# Mutations in a Minibinder Against a Flavobacteriales DUF493 Protein

The target is a DUF493 domain-containing protein from Flavobacteriales: MVTKSSEIFYNNLKQSLDECHHWPTQYLFKFIVENTPNKRKQLMSIFDSKDVSVKEKISSNSKYISFSITKEVSSAESVIKTYKSVSKIEGIISL

The starting binder has 63 residues: MSEEEDIEIIIELIKEILRQLRKKGIPREDVDGKFISPTHGIPDEDIDKIEDAIFDLLEEEED

The site spans the target's strands, around Lys30, Ile32, Lys57 and Tyr64, its Ser59–Lys63 loop, and its C-terminal tail, Ile89–Leu95. Binder helix 3 lies across the strands, while helix 2 and the preceding loop meet the tail. All structures and binding outcomes here are computer predictions, not measurements. Each mutant is compared with the parent sequence, the best design so far, and mutations carry forward only where stated.

## 1. Asp32Asn and Gly41Asp

Asp32 in helix 2 grazes the target's tail, and loop residue Gly41 has no lasting contact. These mutations seem inconsequential for predicted binding. The pose shifts, but Asn32 only brushes target Ser87 and Lys88, as Asp41 does target Cys20.

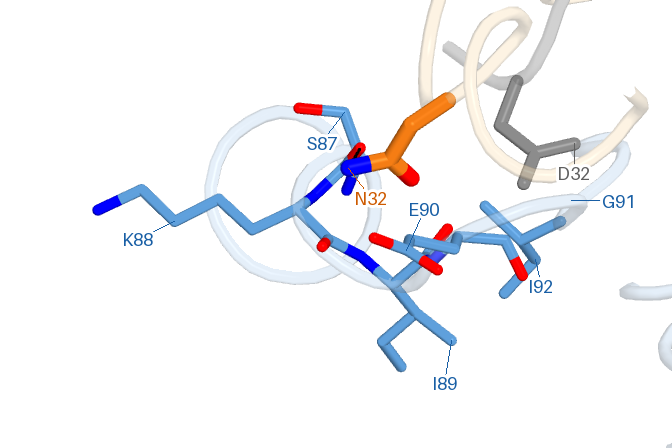
Asp32Asn near target Ser87–Ile92, with the parent overlaid on the new pose (old side chain gray, new orange, target blue). Throughout, dashed lines are the polar contacts of just the one model drawn; the text goes by what most predictions agree on, which may be fewer bonds.

## 2. Asp32Asn, Gly33Glu and Ile47Lys

Asp32 skims the tail, Gly33 brushes target Tyr10, and Ile47 in helix 3 rests against target Lys30. Within the binder, these changes increase predicted affinity, and they are retained. In a shifted pose, Asn32 hydrogen-bonds to target Ser94, Glu33 bonds to target Ser6 and meets Phe9, and Lys47 keeps the old contact. Since Asn32 brought no gain in mutant 1, any benefit from it probably depends on its companions.

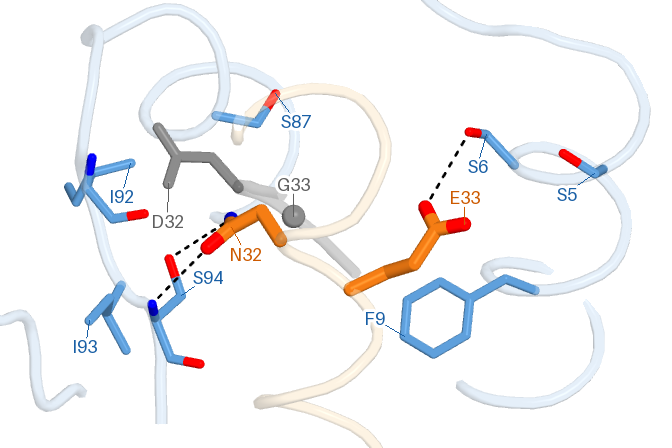
Asp32Asn and Gly33Glu with target Ser6, Phe9 and Ser94.

## 3. Phe55Tyr and Glu62Asn

In helix 3, Phe55 nestles among target Ile32, Lys57 and Tyr64–Ser66, while Glu62 forms a salt bridge with target Lys63. With these mutations, predicted binding goes down. No reliable pose emerges; the added hydroxyl may fit poorly, or the missing charge may matter.

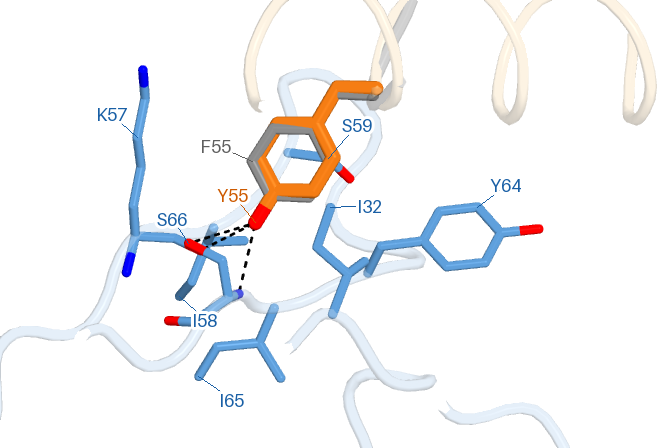
Phe55Tyr with target Ile32, Lys57 and Tyr64.

## 4. Asn32Leu, Glu51Tyr and Glu59Asn

Asn32 bonds to target Ser94, Glu51 pairs with target Lys30 and Lys57, and Glu59 hydrogen-bonds to target Ser59–Asn61. The combination appears strongly unfavorable to modelled binding. The binder's placement becomes uncertain, perhaps because leucine has no hydrogen-bonding side chain, tyrosine is bulky, and asparagine lacks glutamate's reach.

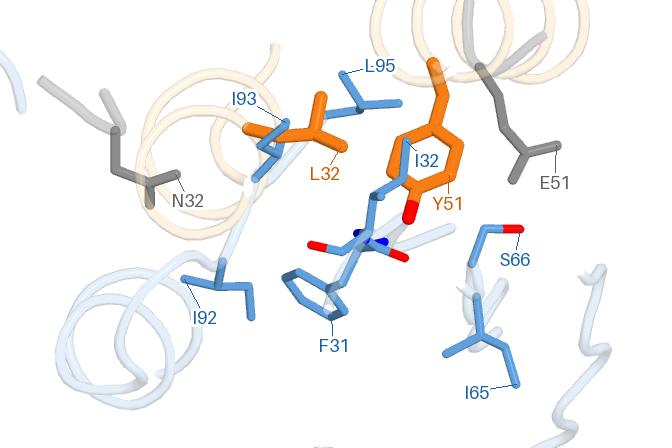
Glu51Tyr and Asn32Leu overlaid on the parent pose, with target Ile32, Ser66 and Ile93.

## 5. Ser37Gly, Ile50Val and Glu51Val

Ser37 in helix 2 touches target Phe9; in helix 3, Ile50 grazes target Leu95 and Glu51 bridges the two lysines. The changes raise computed affinity and enter the parent sequence. Gly37 keeps only faint contact, but Val50 settles against target Leu95 and Val51 against target Ile32. Compact hydrophobic packing may outweigh the lost salt bridges.

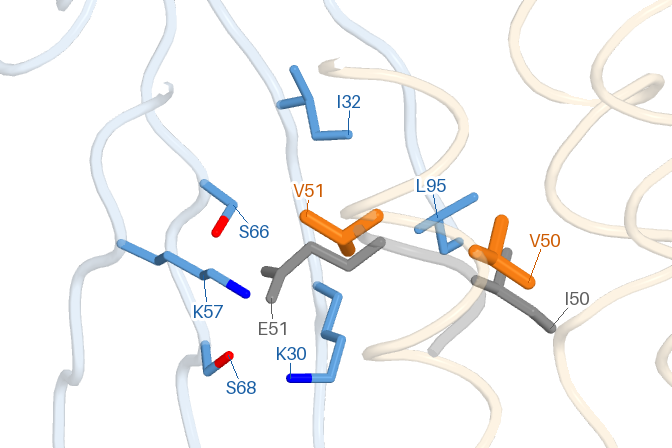
Glu51Val and Ile50Val with target Lys30, Ile32, Lys57 and Leu95.

## 6. Glu29Asn and Ile54Leu

Loop residue Glu29 touches target Thr3, and Ile54 in helix 3 covers target Ile32, Ile93 and Leu95. When both are replaced, predicted binding goes up, and both mutations are kept. Leu54 has the same partners, while Asn29 hydrogen-bonds to the target backbone at Ser87 and Gly91. Binder Arg28 also gains a bond to target Gly91. Removing a negative charge near target Glu90 plausibly lets the loop settle.

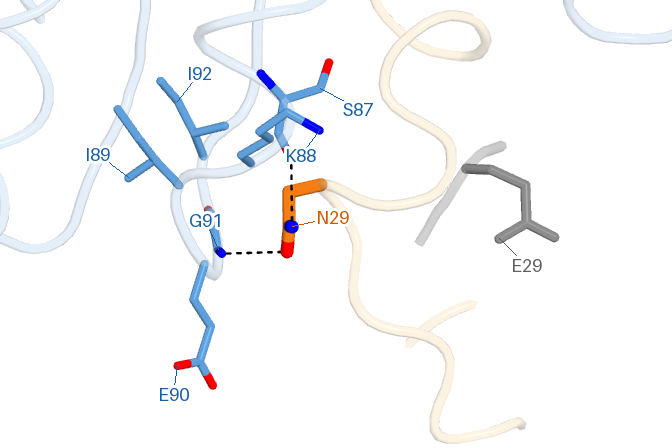
Glu29Asn near target Ser87–Ile92, with the parent overlaid on the new pose.

## 7. Leu54Phe and Glu62Ala

Leu54 occupies that hydrophobic patch, while Glu62 now only skims target Lys63 and Tyr64. This pair seems highly unfavorable to predicted binding. Phe54 meets the same residues, but binder Arg28 loses target Gly91, suggesting that the larger ring disturbs the fit along the tail.

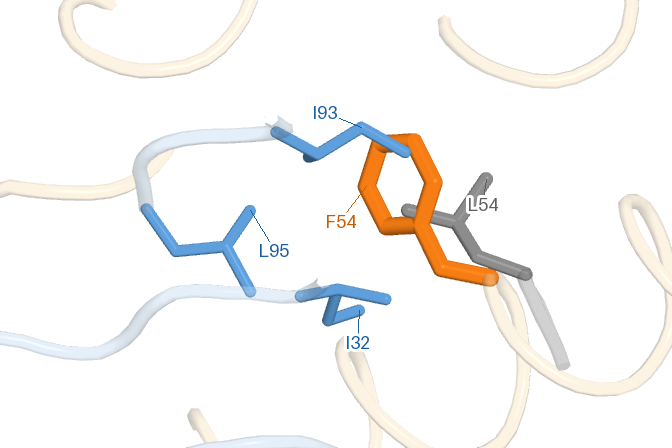
Leu54Phe with target Ile32, Ile93 and Leu95.

## 8. Arg28Ala, Asp52Asn and Glu59Gln

Arg28 holds target Gly91 and Ile93, Asp52 pairs with target Lys57, and Glu59 engages target Ser59–Asn61. Together, the changes sharply decrease expected affinity. No dependable pose remains, possibly because three charged anchors are altered at once.

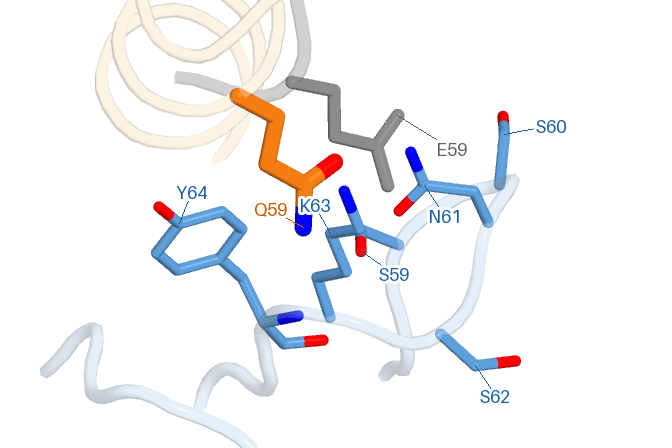
Glu59Gln overlaid on the parent pose, beside target Ser59–Tyr64.

## 9. Glu33His, Phe35Ile and Ile36Gln

In helix 2, Glu33 touches target Phe9 and Phe35 touches target Ile93. Ile36 lies against target Phe9 and Tyr83 and shares a backbone hydrogen bond with target Ser94. With these substitutions, modelled binding falls. His33 bonds to target Ser5, Ile35 scarcely reaches the tail, and Gln36 keeps isoleucine's neighbors without the backbone bond. Poorer hydrophobic packing is a likely cause.

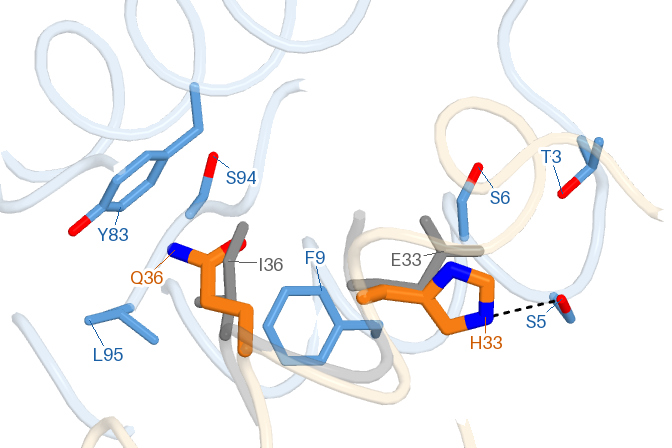
Ile36Gln and Glu33His with target Ser5, Phe9, Tyr83 and Ser94.

## 10. Leu18Gln, Asp44Ala and Glu62Ser

Leu18 in helix 1 has no persistent target contact; in helix 3, Asp44 touches target Leu28 and Glu62 brushes target Lys63. The set appears favorable to predicted binding and is carried forward. Gln18 stays off the interface and Ala44 makes little contact. Binder Ser62 hydrogen-bonds to target Lys63, which may contribute.

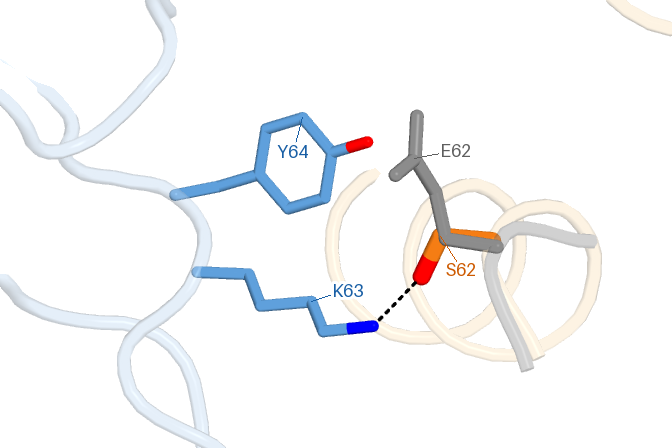
Glu62Ser with target Lys63 and Tyr64.

## 11. Phe35Met, Phe55Arg and Glu59Met

Phe35 rests on target Ile93, Phe55 on the strands, and Glu59 on target Ser59–Asn61. These changes greatly reduce the binder's computed affinity. It docks differently, with Met35 against target Phe9 and both Arg55 and Met59 disengaged. Arginine probably suits the surface beside target Lys57 poorly, and methionine cannot replace glutamate's hydrogen bonds.

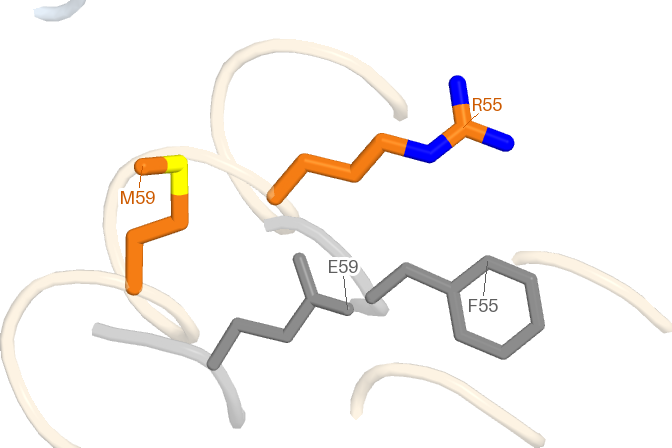
Phe55Arg and Glu59Met, with the parent overlaid on the new pose and no target residue near enough to draw.

## 12. Arg28Gln and Asn29Lys

Both loop residues bond to the target backbone at Gly91, and Asn29 also at Ser87. If both are mutated, predicted binding drops steeply. Gln28 retains packing without the bond, Lys29 meets target Met1 instead, and binder Ile36 loses its backbone bond. The loop's hydrogen bonds thus seem to help align the tail.

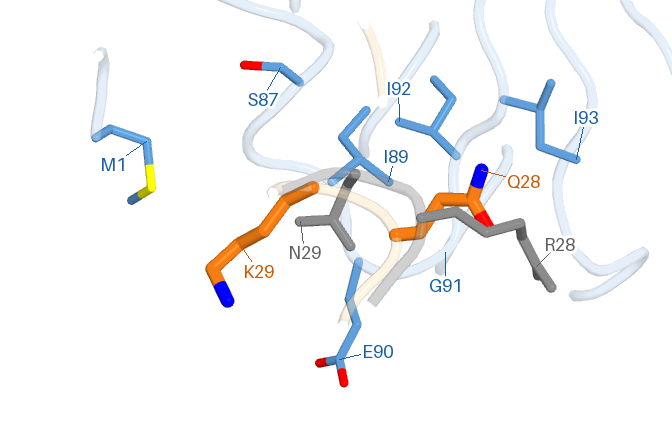
Arg28Gln and Asn29Lys with target Met1, Ser87, Gly91 and Ile93.

## 13. Glu33Asp and Glu59Ser

Glu33 hydrogen-bonds to target Ser6, and Glu59 to target Ser59–Asn61. Shortening both seems very unfavorable to modelled binding. Asp33 loses its bond, and the new serine bonds only to target Asn61, so reach probably matters at one or both positions.

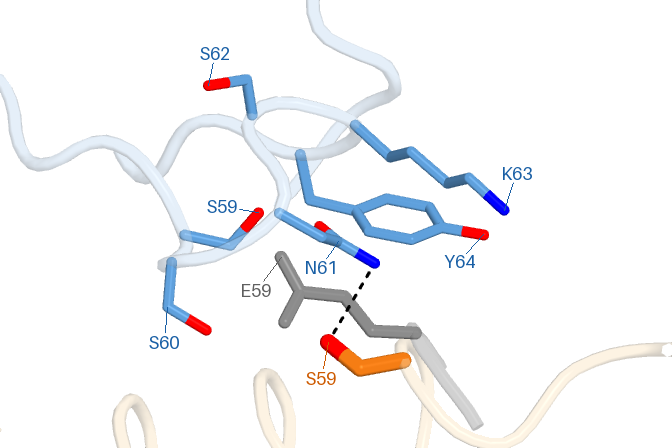
Glu59Ser beside target Ser59–Tyr64.

## 14. Asn29Glu, Phe35Asp and Val50Ile

Asn29 bonds to the target backbone, while Phe35 and Val50 cover target Ile93 and Leu95, respectively. The changes lower predicted affinity substantially. The pose is unresolved, but Glu29 may repel target Glu90, and aspartate is an unlikely partner for isoleucine.

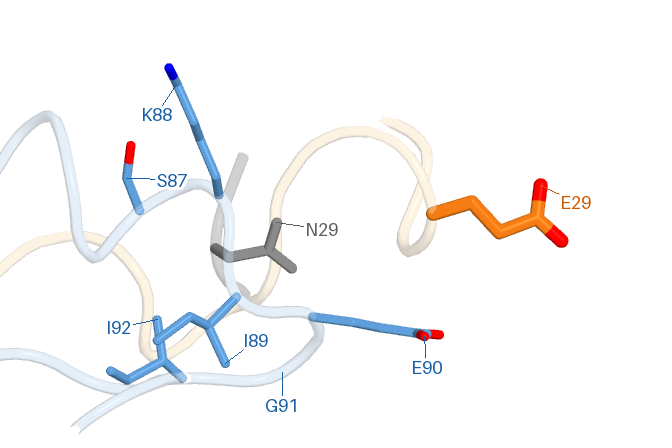
Asn29Glu overlaid on the parent pose, near target Ser87–Ile92.

## 15. Glu33Leu, Ile36Arg and Asp52Tyr

Glu33 bonds to target Ser6, Ile36 adjoins target Phe9, Tyr83 and Ser94, and Asp52 pairs with target Lys57. With all three replaced, expected binding falls sharply. Leu33 makes only glancing contact, Arg36 keeps its neighbors but loses the backbone bond, and Tyr52 touches the lysine without a salt bridge. These lost polar interactions may add up.

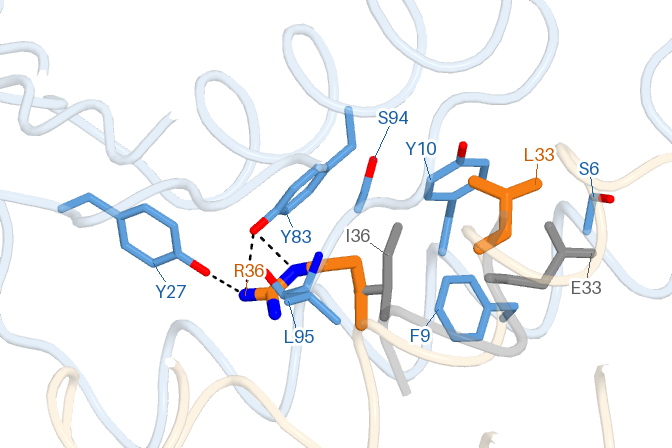
Ile36Arg and Glu33Leu with target Ser6, Phe9, Tyr83 and Ser94.

## 16. Glu45Ala and Asp63Gln

Glu45 in helix 3 has no regular target partner, and terminal Asp63 grazes target Asn61 and Lys63. The pair appears favorable to computed binding and is retained. Ala45 remains out of contact and Gln63 merely brushes target Asn61, so the contacts do not explain the gain.

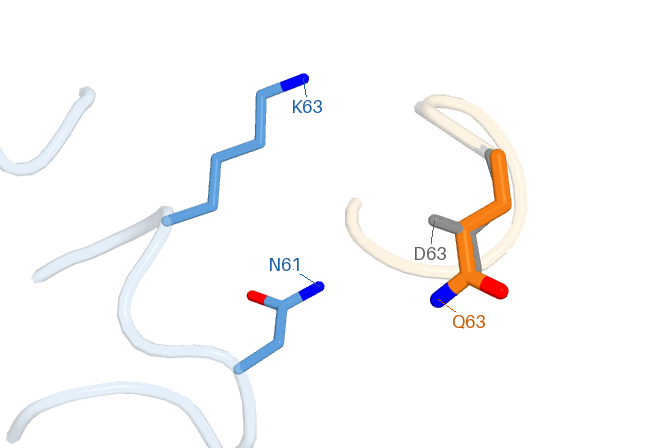
Asp63Gln with target Asn61 and Lys63.

## The resulting design

Mutant 16 is the best design, predicted to bind far better than the start: MSEEEDIEIIIELIKEIQRQLRKKGIPRNDVNEKFIGPTHGIPAADKDKVVDALFDLLEEESQ

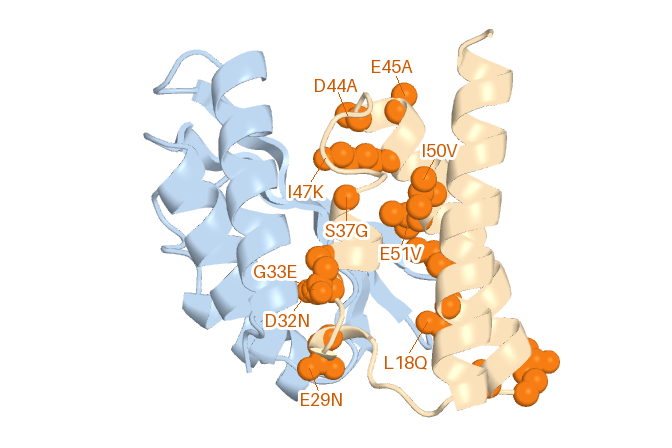
The final complex, with the target pale blue, the binder pale orange, and side chains differing from the start as orange spheres.

The predictions favor a hydrophobic face on binder helix 3: compact valines at 50 and 51 and an aliphatic residue at 54 over target Ile32, Ile93 and Leu95, with Phe55 on the strands. Around it, Asp48 and Asp52 pair with target Lys30 and Lys57, and the long carboxylate of Glu59 reaches target Ser59–Asn61.

Along the tail, they favor hydrogen bonds from binder Arg28, Asn29 and Asn32, with hydrophobic packing from Phe35 and Ile36. Nearby, Glu33 reaches target Ser6.

Because every mutant combines changes, individual preferences remain inferences. The predictions nevertheless discourage charge at binder position 29, polar residues at 35, 36 and 55, aromatic bulk at 51 and 54, and replacement of Arg28 or Glu59.